# Nanobody replacements against a DUF1330 protein

A histidine projects from a helix of the target, a DUF1330 domain-containing protein from an Alphaproteobacteria bacterium, and a cluster of the starting nanobody's phenylalanines gathers around it. The site extends across a second helix and nearby strands. All structures and outcomes here are computed, and none has been confirmed by experiment.

Target sequence: MTAYLVAFGRVHKPEMMPEHEQHTPAVVAEYGGRYLVRGGTVVTLEGPAEDRRVVVVEFPDMASAQAFYESSGYRRVRDHLGDAVTADMFLLEGSCDEGQTKGKS

Starting nanobody: QVQLQESGGGLVQAGGSLRLSCTASGRNFKVLAMGWFRQAPGKEREFVATVFTFFDDTDYADSVKGRFTISRDNAKNTVYLQMNSLKPEDTAVYYCAAIVLDPDSPLNPKRYWGQGTQVTVSS

Predicted complex (target, then binder):
Amino acid sequence: MTAYLVAFGRVHKPEMMPEHEQHTPAVVAEYGGRYLVRGGTVVTLEGPAEDRRVVVVEFPDMASAQAFYESSGYRRVRDHLGDAVTADMFLLEGSCDEGQTKGKS
Amino acid sequence: QVQLQESGGGLVQAGGSLRLSCTASGRNFKVLAMGWFRQAPGKEREFVATVFTFFDDTDYADSVKGRFTISRDNAKNTVYLQMNSLKPEDTAVYYCAAIVLDPDSPLNPKRYWGQGTQVTVSS
Repeated sequence: MTAYLVAFGRVHKPEMMPEHEQHTPAVVAEYGGRYLVRGGTVVTLEGPAEDRRVVVVEFPDMASAQAFYESSGYRRVRDHLGDAVTADMFLLEGSCDEGQTKGKS
Repeated sequence: QVQLQESGGGLVQAGGSLRLSCTASGRNFKVLAMGWFRQAPGKEREFVATVFTFFDDTDYADSVKGRFTISRDNAKNTVYLQMNSLKPEDTAVYYCAAIVLDPDSPLNPKRYWGQGTQVTVSS
């Protein structure tokens, strides 16, 4: 089952971002991840205004996503950033839709 | 487009050593990480080691820790794998991999693979 990492973050020290912005995608790629959203515009439709930076990464499965999060590569990025970035982060299991062939409805 | 050139494979007796090298070449590219994977006959390709351009950060598969050392020459876009205390179970085709930032697709870096080099460890 495809998995998704979703993060809602705030950048408190932007000067620490440029070098780390290249390292994290390399670790993501190492674990088969693919960015779907990387800090694009957020429009709040209902509920409290969301003004944080949103990231969505797709992984081949939950195991790959978990391995990325627990990896030494990602941990070093998070340790180096410290409190320069704060985030709520979630791993979401994707849903499977079976029987979606043209000949079966 | 990036090309990876591997060298250093061969036949060695158990307990021996080999050193693999891999060089990335091409136009308009930035290497973010380089590493090694291996594939034994009938098995899936497995991770061996990686080194990242930012941070002097390395990671190893548990099966090779303490025996293998990865290193990088940033000026030459070259990665090395020093393999010591080789065992018959290390027999595999070893593939160089690079994670490369493509200026035409900056959102997601691309992984490139070498052609592979055979390592055979005899008992």

The histidine is target His23. Numbering is sequential along each chain, with no antibody scheme. Each variant is built on, and compared with, the best design so far.

## Phe55 to Val, Thr58 to Tyr

These CDR2 replacements are expected to reduce affinity. Phe55 lies against target His23, Val77 and His80, whereas valine makes no lasting contact, and neighboring Phe54 loses target Glu19. Position 58 engages the target in neither form, so the shortened side chain at 55 is the likelier cause.

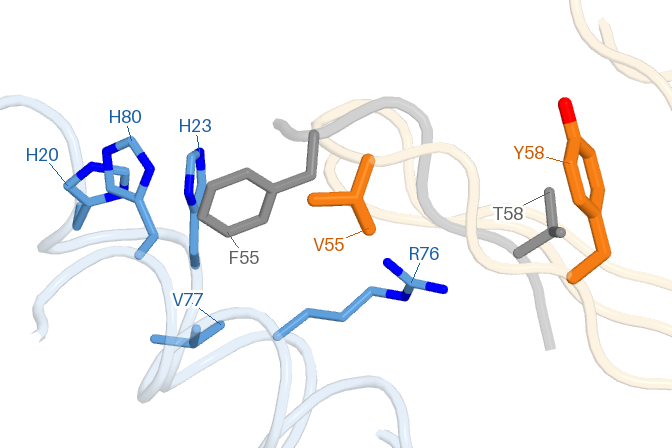
Phe55 to Val and Thr58 to Tyr near target His23, Val77 and His80, with old side chains gray, new ones orange and target residues blue. The close-ups each come from a single predicted structure, whose polar contacts are dashed; a bond that most other predictions lack is treated as absent in the text.

## Phe54 to Met, Pro109 to Ile

Predicted binding is greatly reduced. In CDR2, Phe54 touches target Glu19 and His23, with a backbone hydrogen bond to the latter. In CDR3, Pro109 rests against target Pro25. The variant cannot be placed reliably, and the two effects cannot be separated.

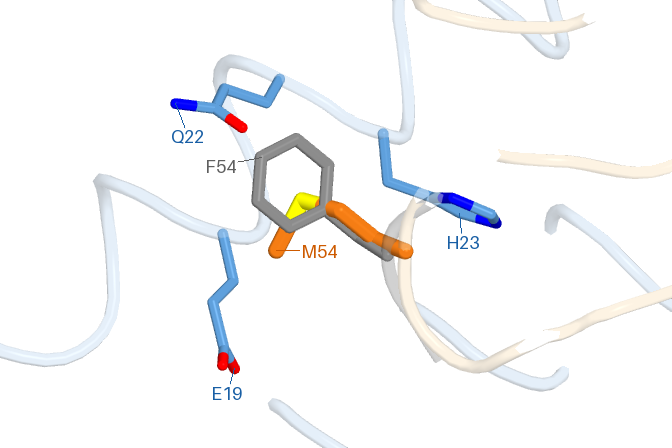
Phe54 to Met beside target Glu19, Gln22 and His23.

## Phe55 to Met, Leu107 to Phe

Predicted binding is essentially unchanged, and the starting design stays. Methionine retains target His23 and His80, though not Val77, suggesting that a long, flexible side chain can stand in for the ring. In CDR3, Phe107 gives up leucine's packing against target Tyr35 and Arg38 but keeps the backbone hydrogen bond to Arg38.

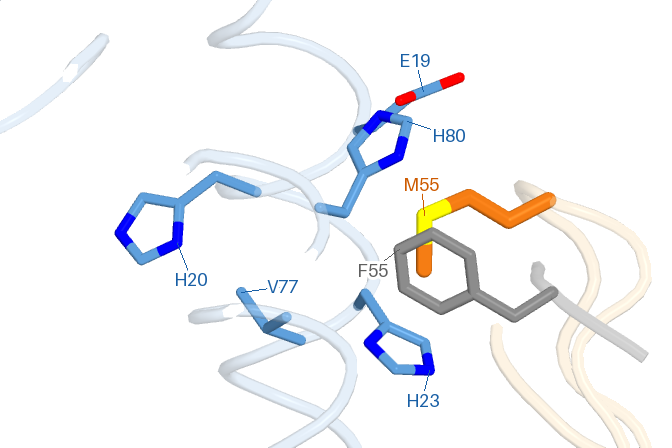
Phe55 to Met near target His23, Val77 and His80.

## Leu107 to Arg, Arg111 to Asn

The calculation strongly disfavors this CDR3 pair, and no dependable binding mode emerges. Arginine at 107 would bring a positive charge near target Arg38. Asparagine at 111 may be too short to reproduce arginine's hydrogen bonds to the backbone of target Ala29 and Glu30.

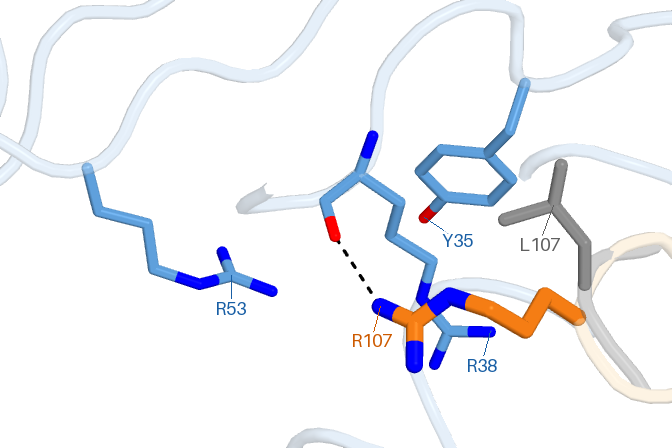
Leu107 to Arg near target Tyr35, Arg38 and Arg53.

## Leu32 to Gly, Ala33 to Gly

This CDR1 variant is expected to be a much weaker binder. Leu32 covers target Gln22 and Ala26, while Ala33 only grazes Ala26. Adjacent glycines remove that nonpolar surface and may loosen the loop, which could explain why the modelled complex becomes uncertain.

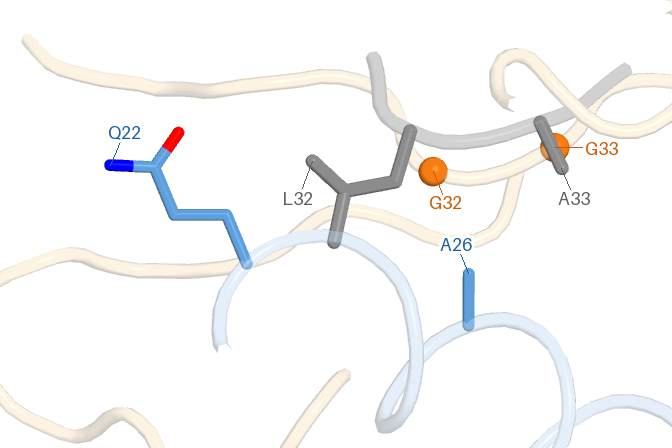
Leu32 to Gly and Ala33 to Gly opposite target Gln22 and Ala26.

## Leu32 to Gly, Leu107 to Phe

Predicted binding is reduced, again without a reliable placement. Because Phe107 is tolerated alongside Met55, suspicion falls mainly on the loss of Leu32's contact with target Gln22 and Ala26.

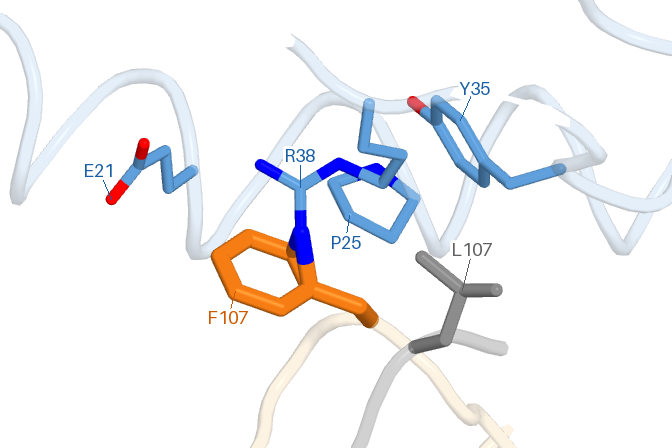
Leu107 to Phe near target Pro25, Tyr35 and Arg38.

## Phe52 to Tyr, Asp57 to Ile

These CDR2 replacements are expected to enhance affinity, and the variant becomes the best design so far. Tyr52 keeps phenylalanine's contacts with target Ala26 and Val27, loses His23, and adds a hydroxyl in the vicinity of target Glu30. Ile57 gives up aspartate's salt bridge to target Arg76 but still lies against that residue, whose long stem can suit a nonpolar partner. Neither replacement can be credited alone.

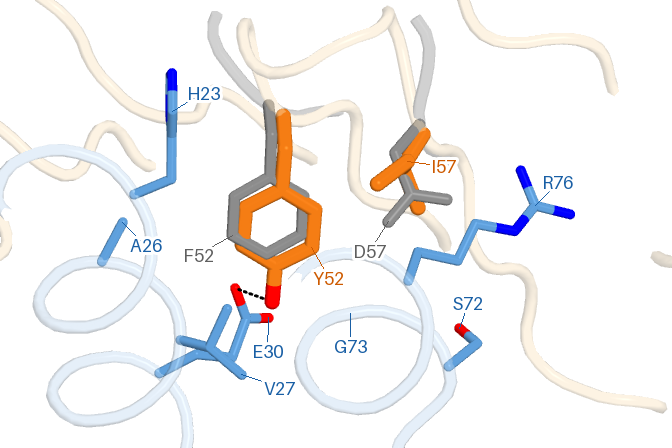
Phe52 to Tyr and Asp57 to Ile among target Ala26, Val27, Glu30 and Arg76.

## Tyr52 to Phe, Phe55 to Leu

The variant is disfavored by the calculation. Phe52 still meets target Ala26 and Val27, and Leu55 touches target His80 as Phe55 does in this background. These contacts leave the decline unexplained, though the missing hydroxyl or the smaller side chain at 55 could matter.

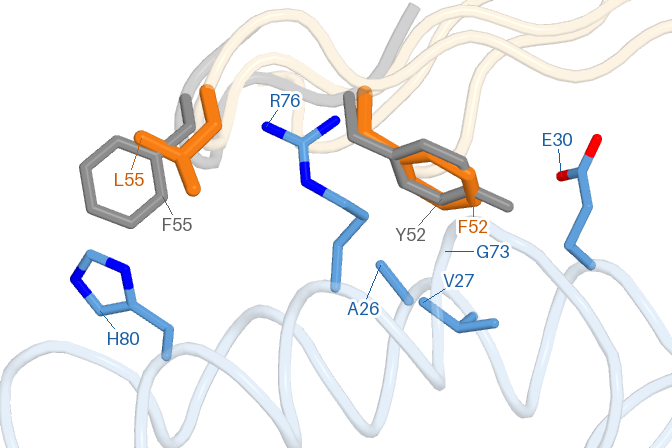
Tyr52 to Phe and Phe55 to Leu near target Ala26, Val27 and His80.

## Tyr52 to Asn, Pro109 to Asn

A large reduction in affinity is expected. Small polar amides replace the rings that cover target Ala26 and Val27 (Tyr52) and target Pro25 (Pro109). They are probably poor partners for these nonpolar surfaces, and the nanobody's position becomes uncertain.

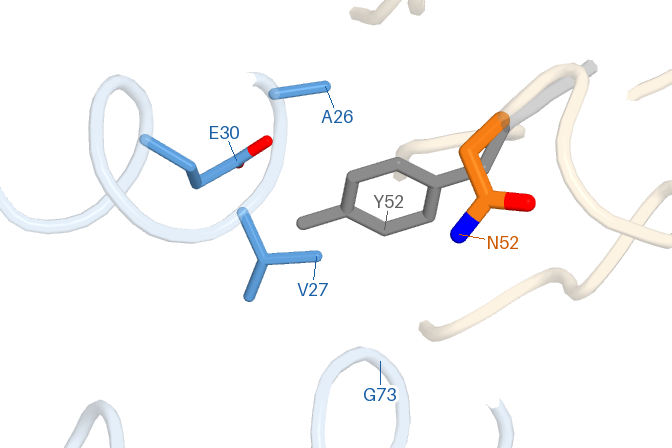
Tyr52 to Asn, overlaid on the earlier design's pose, near target Ala26, Val27 and Glu30.

## Tyr52 to Arg, Leu107 to Phe

Predicted binding is sharply reduced, with no trustworthy arrangement of the complex. Given the earlier tolerance of Phe107, Arg52 is the likelier cause. Although target Glu30 is nearby, arginine trades the ring over target Ala26 and Val27 for a charge that is costly to bury.

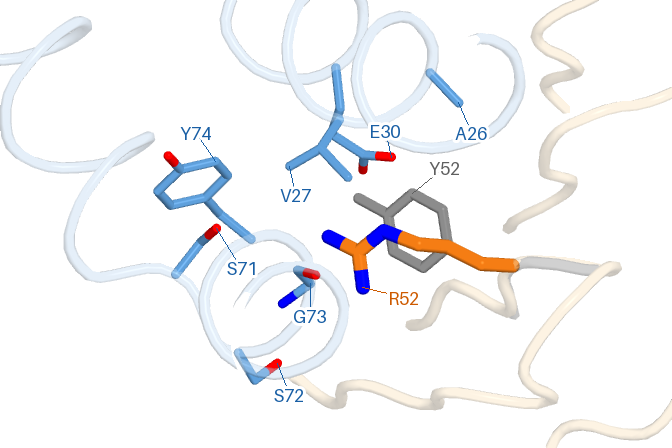
Tyr52 to Arg, overlaid on the earlier design's pose, near target Ala26, Val27, Glu30 and Gly73.

## Leu32 to Asp, Pro109 to Asp

This variant is expected to bind far more weakly. Asp32 only brushes target Ala26, which leucine covers, while Asp109 remains against target Pro25. Elsewhere, binder Lys30 loses its hydrogen bond to target Gln22, and Phe54 loses target His80. Carboxylates facing nonpolar residues plausibly shed water without compensation.

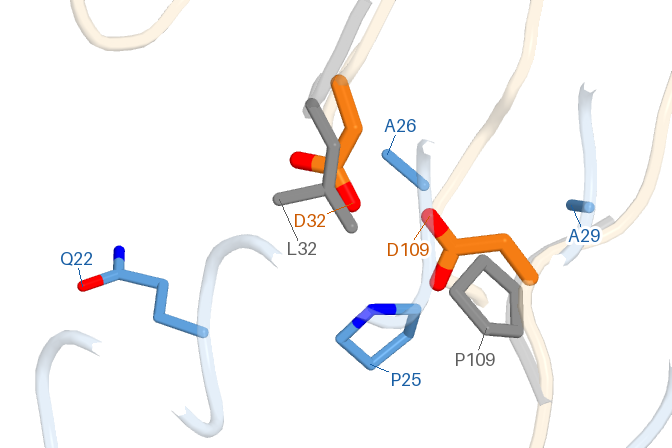
Pro109 to Asp and Leu32 to Asp opposite target Pro25 and Ala26.

## Lys30 to Glu, Arg111 to Ile

The pair is expected to reduce affinity. The new CDR1 glutamate still hydrogen-bonds to target Gln22. Ile111 touches target Ala29, but arginine's packing and backbone hydrogen bond with target Glu30 are gone. Tyr52 also shifts from target Ala26 to Gly73, and binder Ile99 loses Ala29. Removing positive charge beside an acidic helix may contribute.

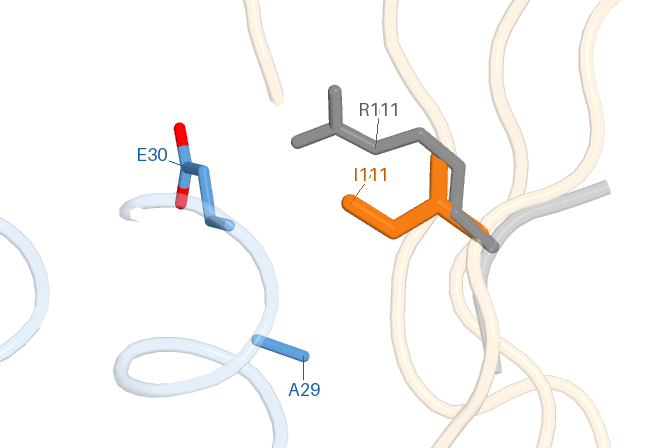
Arg111 to Ile beside target Ala29 and Glu30.

## Thr50 to Asn, Asn108 to Val

The calculation disfavors these replacements by a wide margin and gives no credible placement. Thr50, in CDR2, touches and hydrogen-bonds to target Glu30. Asn108, in CDR3, lies along target Arg34 and Tyr35 and hydrogen-bonds to the Tyr35 backbone. A valine side chain cannot make such a bond, though either replacement could be responsible.

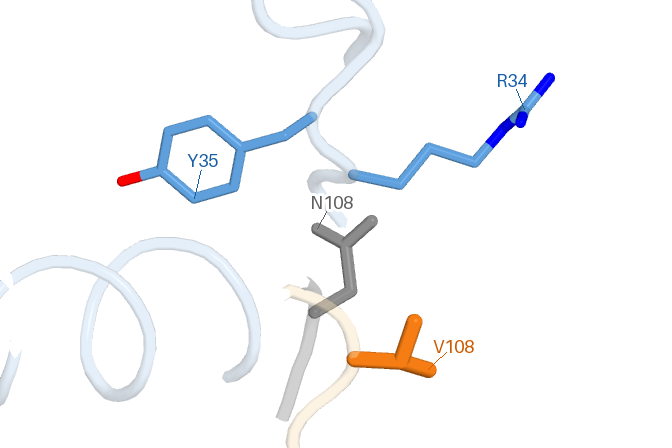
Asn108 to Val beside target Arg34 and Tyr35.

## Phe54 to Val, Asp59 to Phe

This CDR2 variant is expected to be a much weaker binder, and its placement is unreliable. Phe54 here spans target Glu19, His23, Val77 and His80, while Asp59 sits just within reach of target Tyr31 and Ser72. One replacement shrinks a broad contact and the other puts a bulky ring by polar groups, and this variant cannot distinguish their effects.

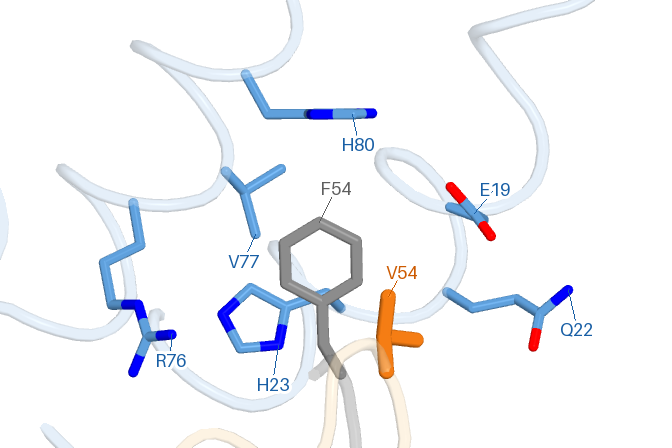
Phe54 to Val near target Glu19, His23, Val77 and His80.

## Phe54 to Tyr, Asp102 to Leu

Predicted binding is improved, and both replacements are carried forward. Tyr54 leaves phenylalanine's partners for target Gln22, while Phe55 picks up target Glu19 and His23. Tyr52 exchanges target Ala26 for Gly73. CDR3 position 102 has no persistent target contact in either form. The CDR2 rearrangement may explain the gain, but an indirect effect of Leu102 remains possible.

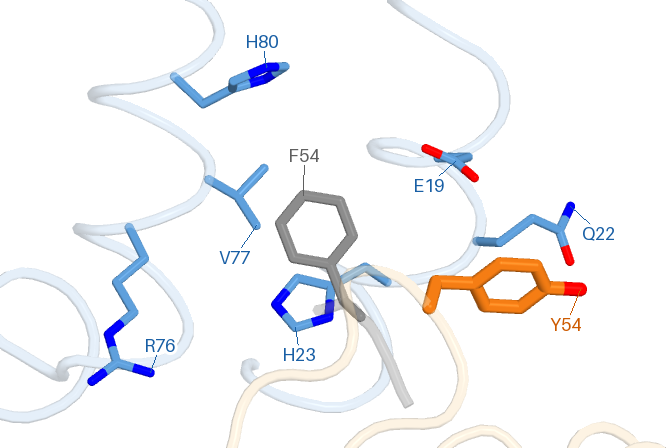
Phe54 to Tyr near target Glu19, Gln22 and His23.

## Tyr54 to Val, Asp59 to Glu

The variant is favored by the calculation and becomes the best design so far. Val54 keeps target Gln22 and adds Glu19 and His23. Asp59 hydrogen-bonds to target Ser72 in this background, and the longer glutamate also reaches target Tyr31 and the backbone of Ser72 and Gly73. Tyr52 regains target Ala26 but loses a hydrogen bond to target Glu30, which now forms a salt bridge with Arg111. Since valine is accommodated here, the earlier setback with Val54 probably owes more to Phe59, although the backgrounds differ.

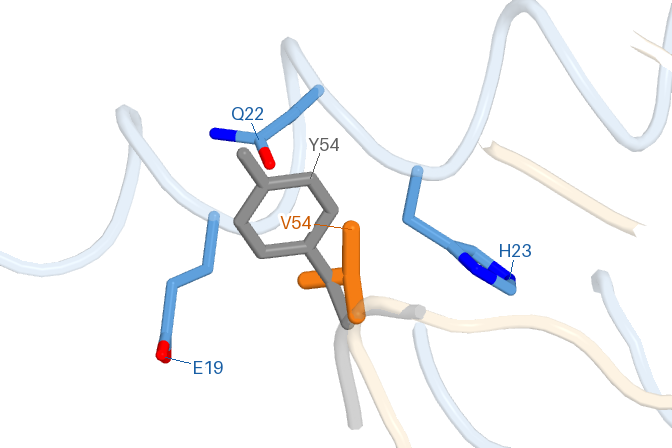
Tyr54 to Val beside target Glu19, Gln22 and His23.

## The resulting design

The best design overall carries Phe52 to Tyr, Phe54 to Val, Asp57 to Ile, Asp59 to Glu and Asp102 to Leu. Its modelled interface is confident, and it is expected to be a much stronger binder than the start.

Final nanobody: QVQLQESGGGLVQAGGSLRLSCTASGRNFKVLAMGWFRQAPGKEREFVATVYTVFDITEYADSVKGRFTISRDNAKNTVYLQMNSLKPEDTAVYYCAAIVLLPDSPLNPKRYWGQGTQVTVSS

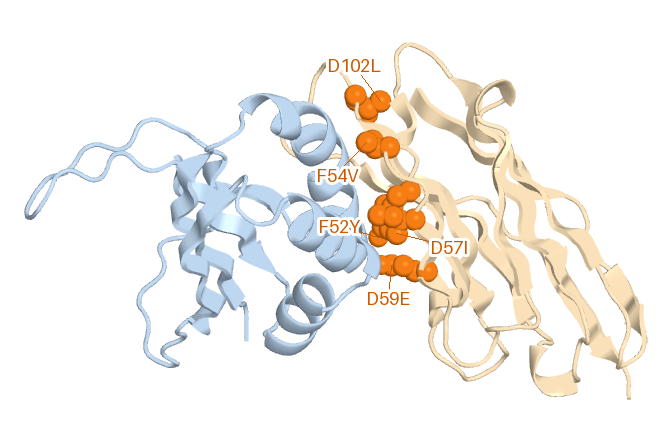
The final complex, with the target pale blue, the binder pale orange and side chains that differ from the start as orange spheres.

## What the predictions favor

Since replacements come in pairs, preferences at individual positions are inferences. The predictions favor nonpolar cover for the target helix bearing His23, Pro25, Ala26 and Val27. On the binder, that means an aromatic ring at 52, preferably tyrosine, a large side chain such as phenylalanine or methionine at 55, and retention of Leu32, Ile99 and Pro109. Position 54 need not be aromatic, and isoleucine at 57 suits target Arg76 without a salt bridge.

Around this core, the favored polar partners are glutamate at 59 for target Tyr31, Ser72 and Gly73, arginine at 111 for target Glu30, and asparagine at 108 for the target Tyr35 backbone. Lys30 bonds to target Gln22, and either leucine or phenylalanine at 107 can keep the backbone bond to target Arg38.

The calculations argue against glycine or aspartate at 32, asparagine or arginine at 52, valine at 55, phenylalanine at 59, arginine at 107, and giving up Asn108, Pro109 or Arg111.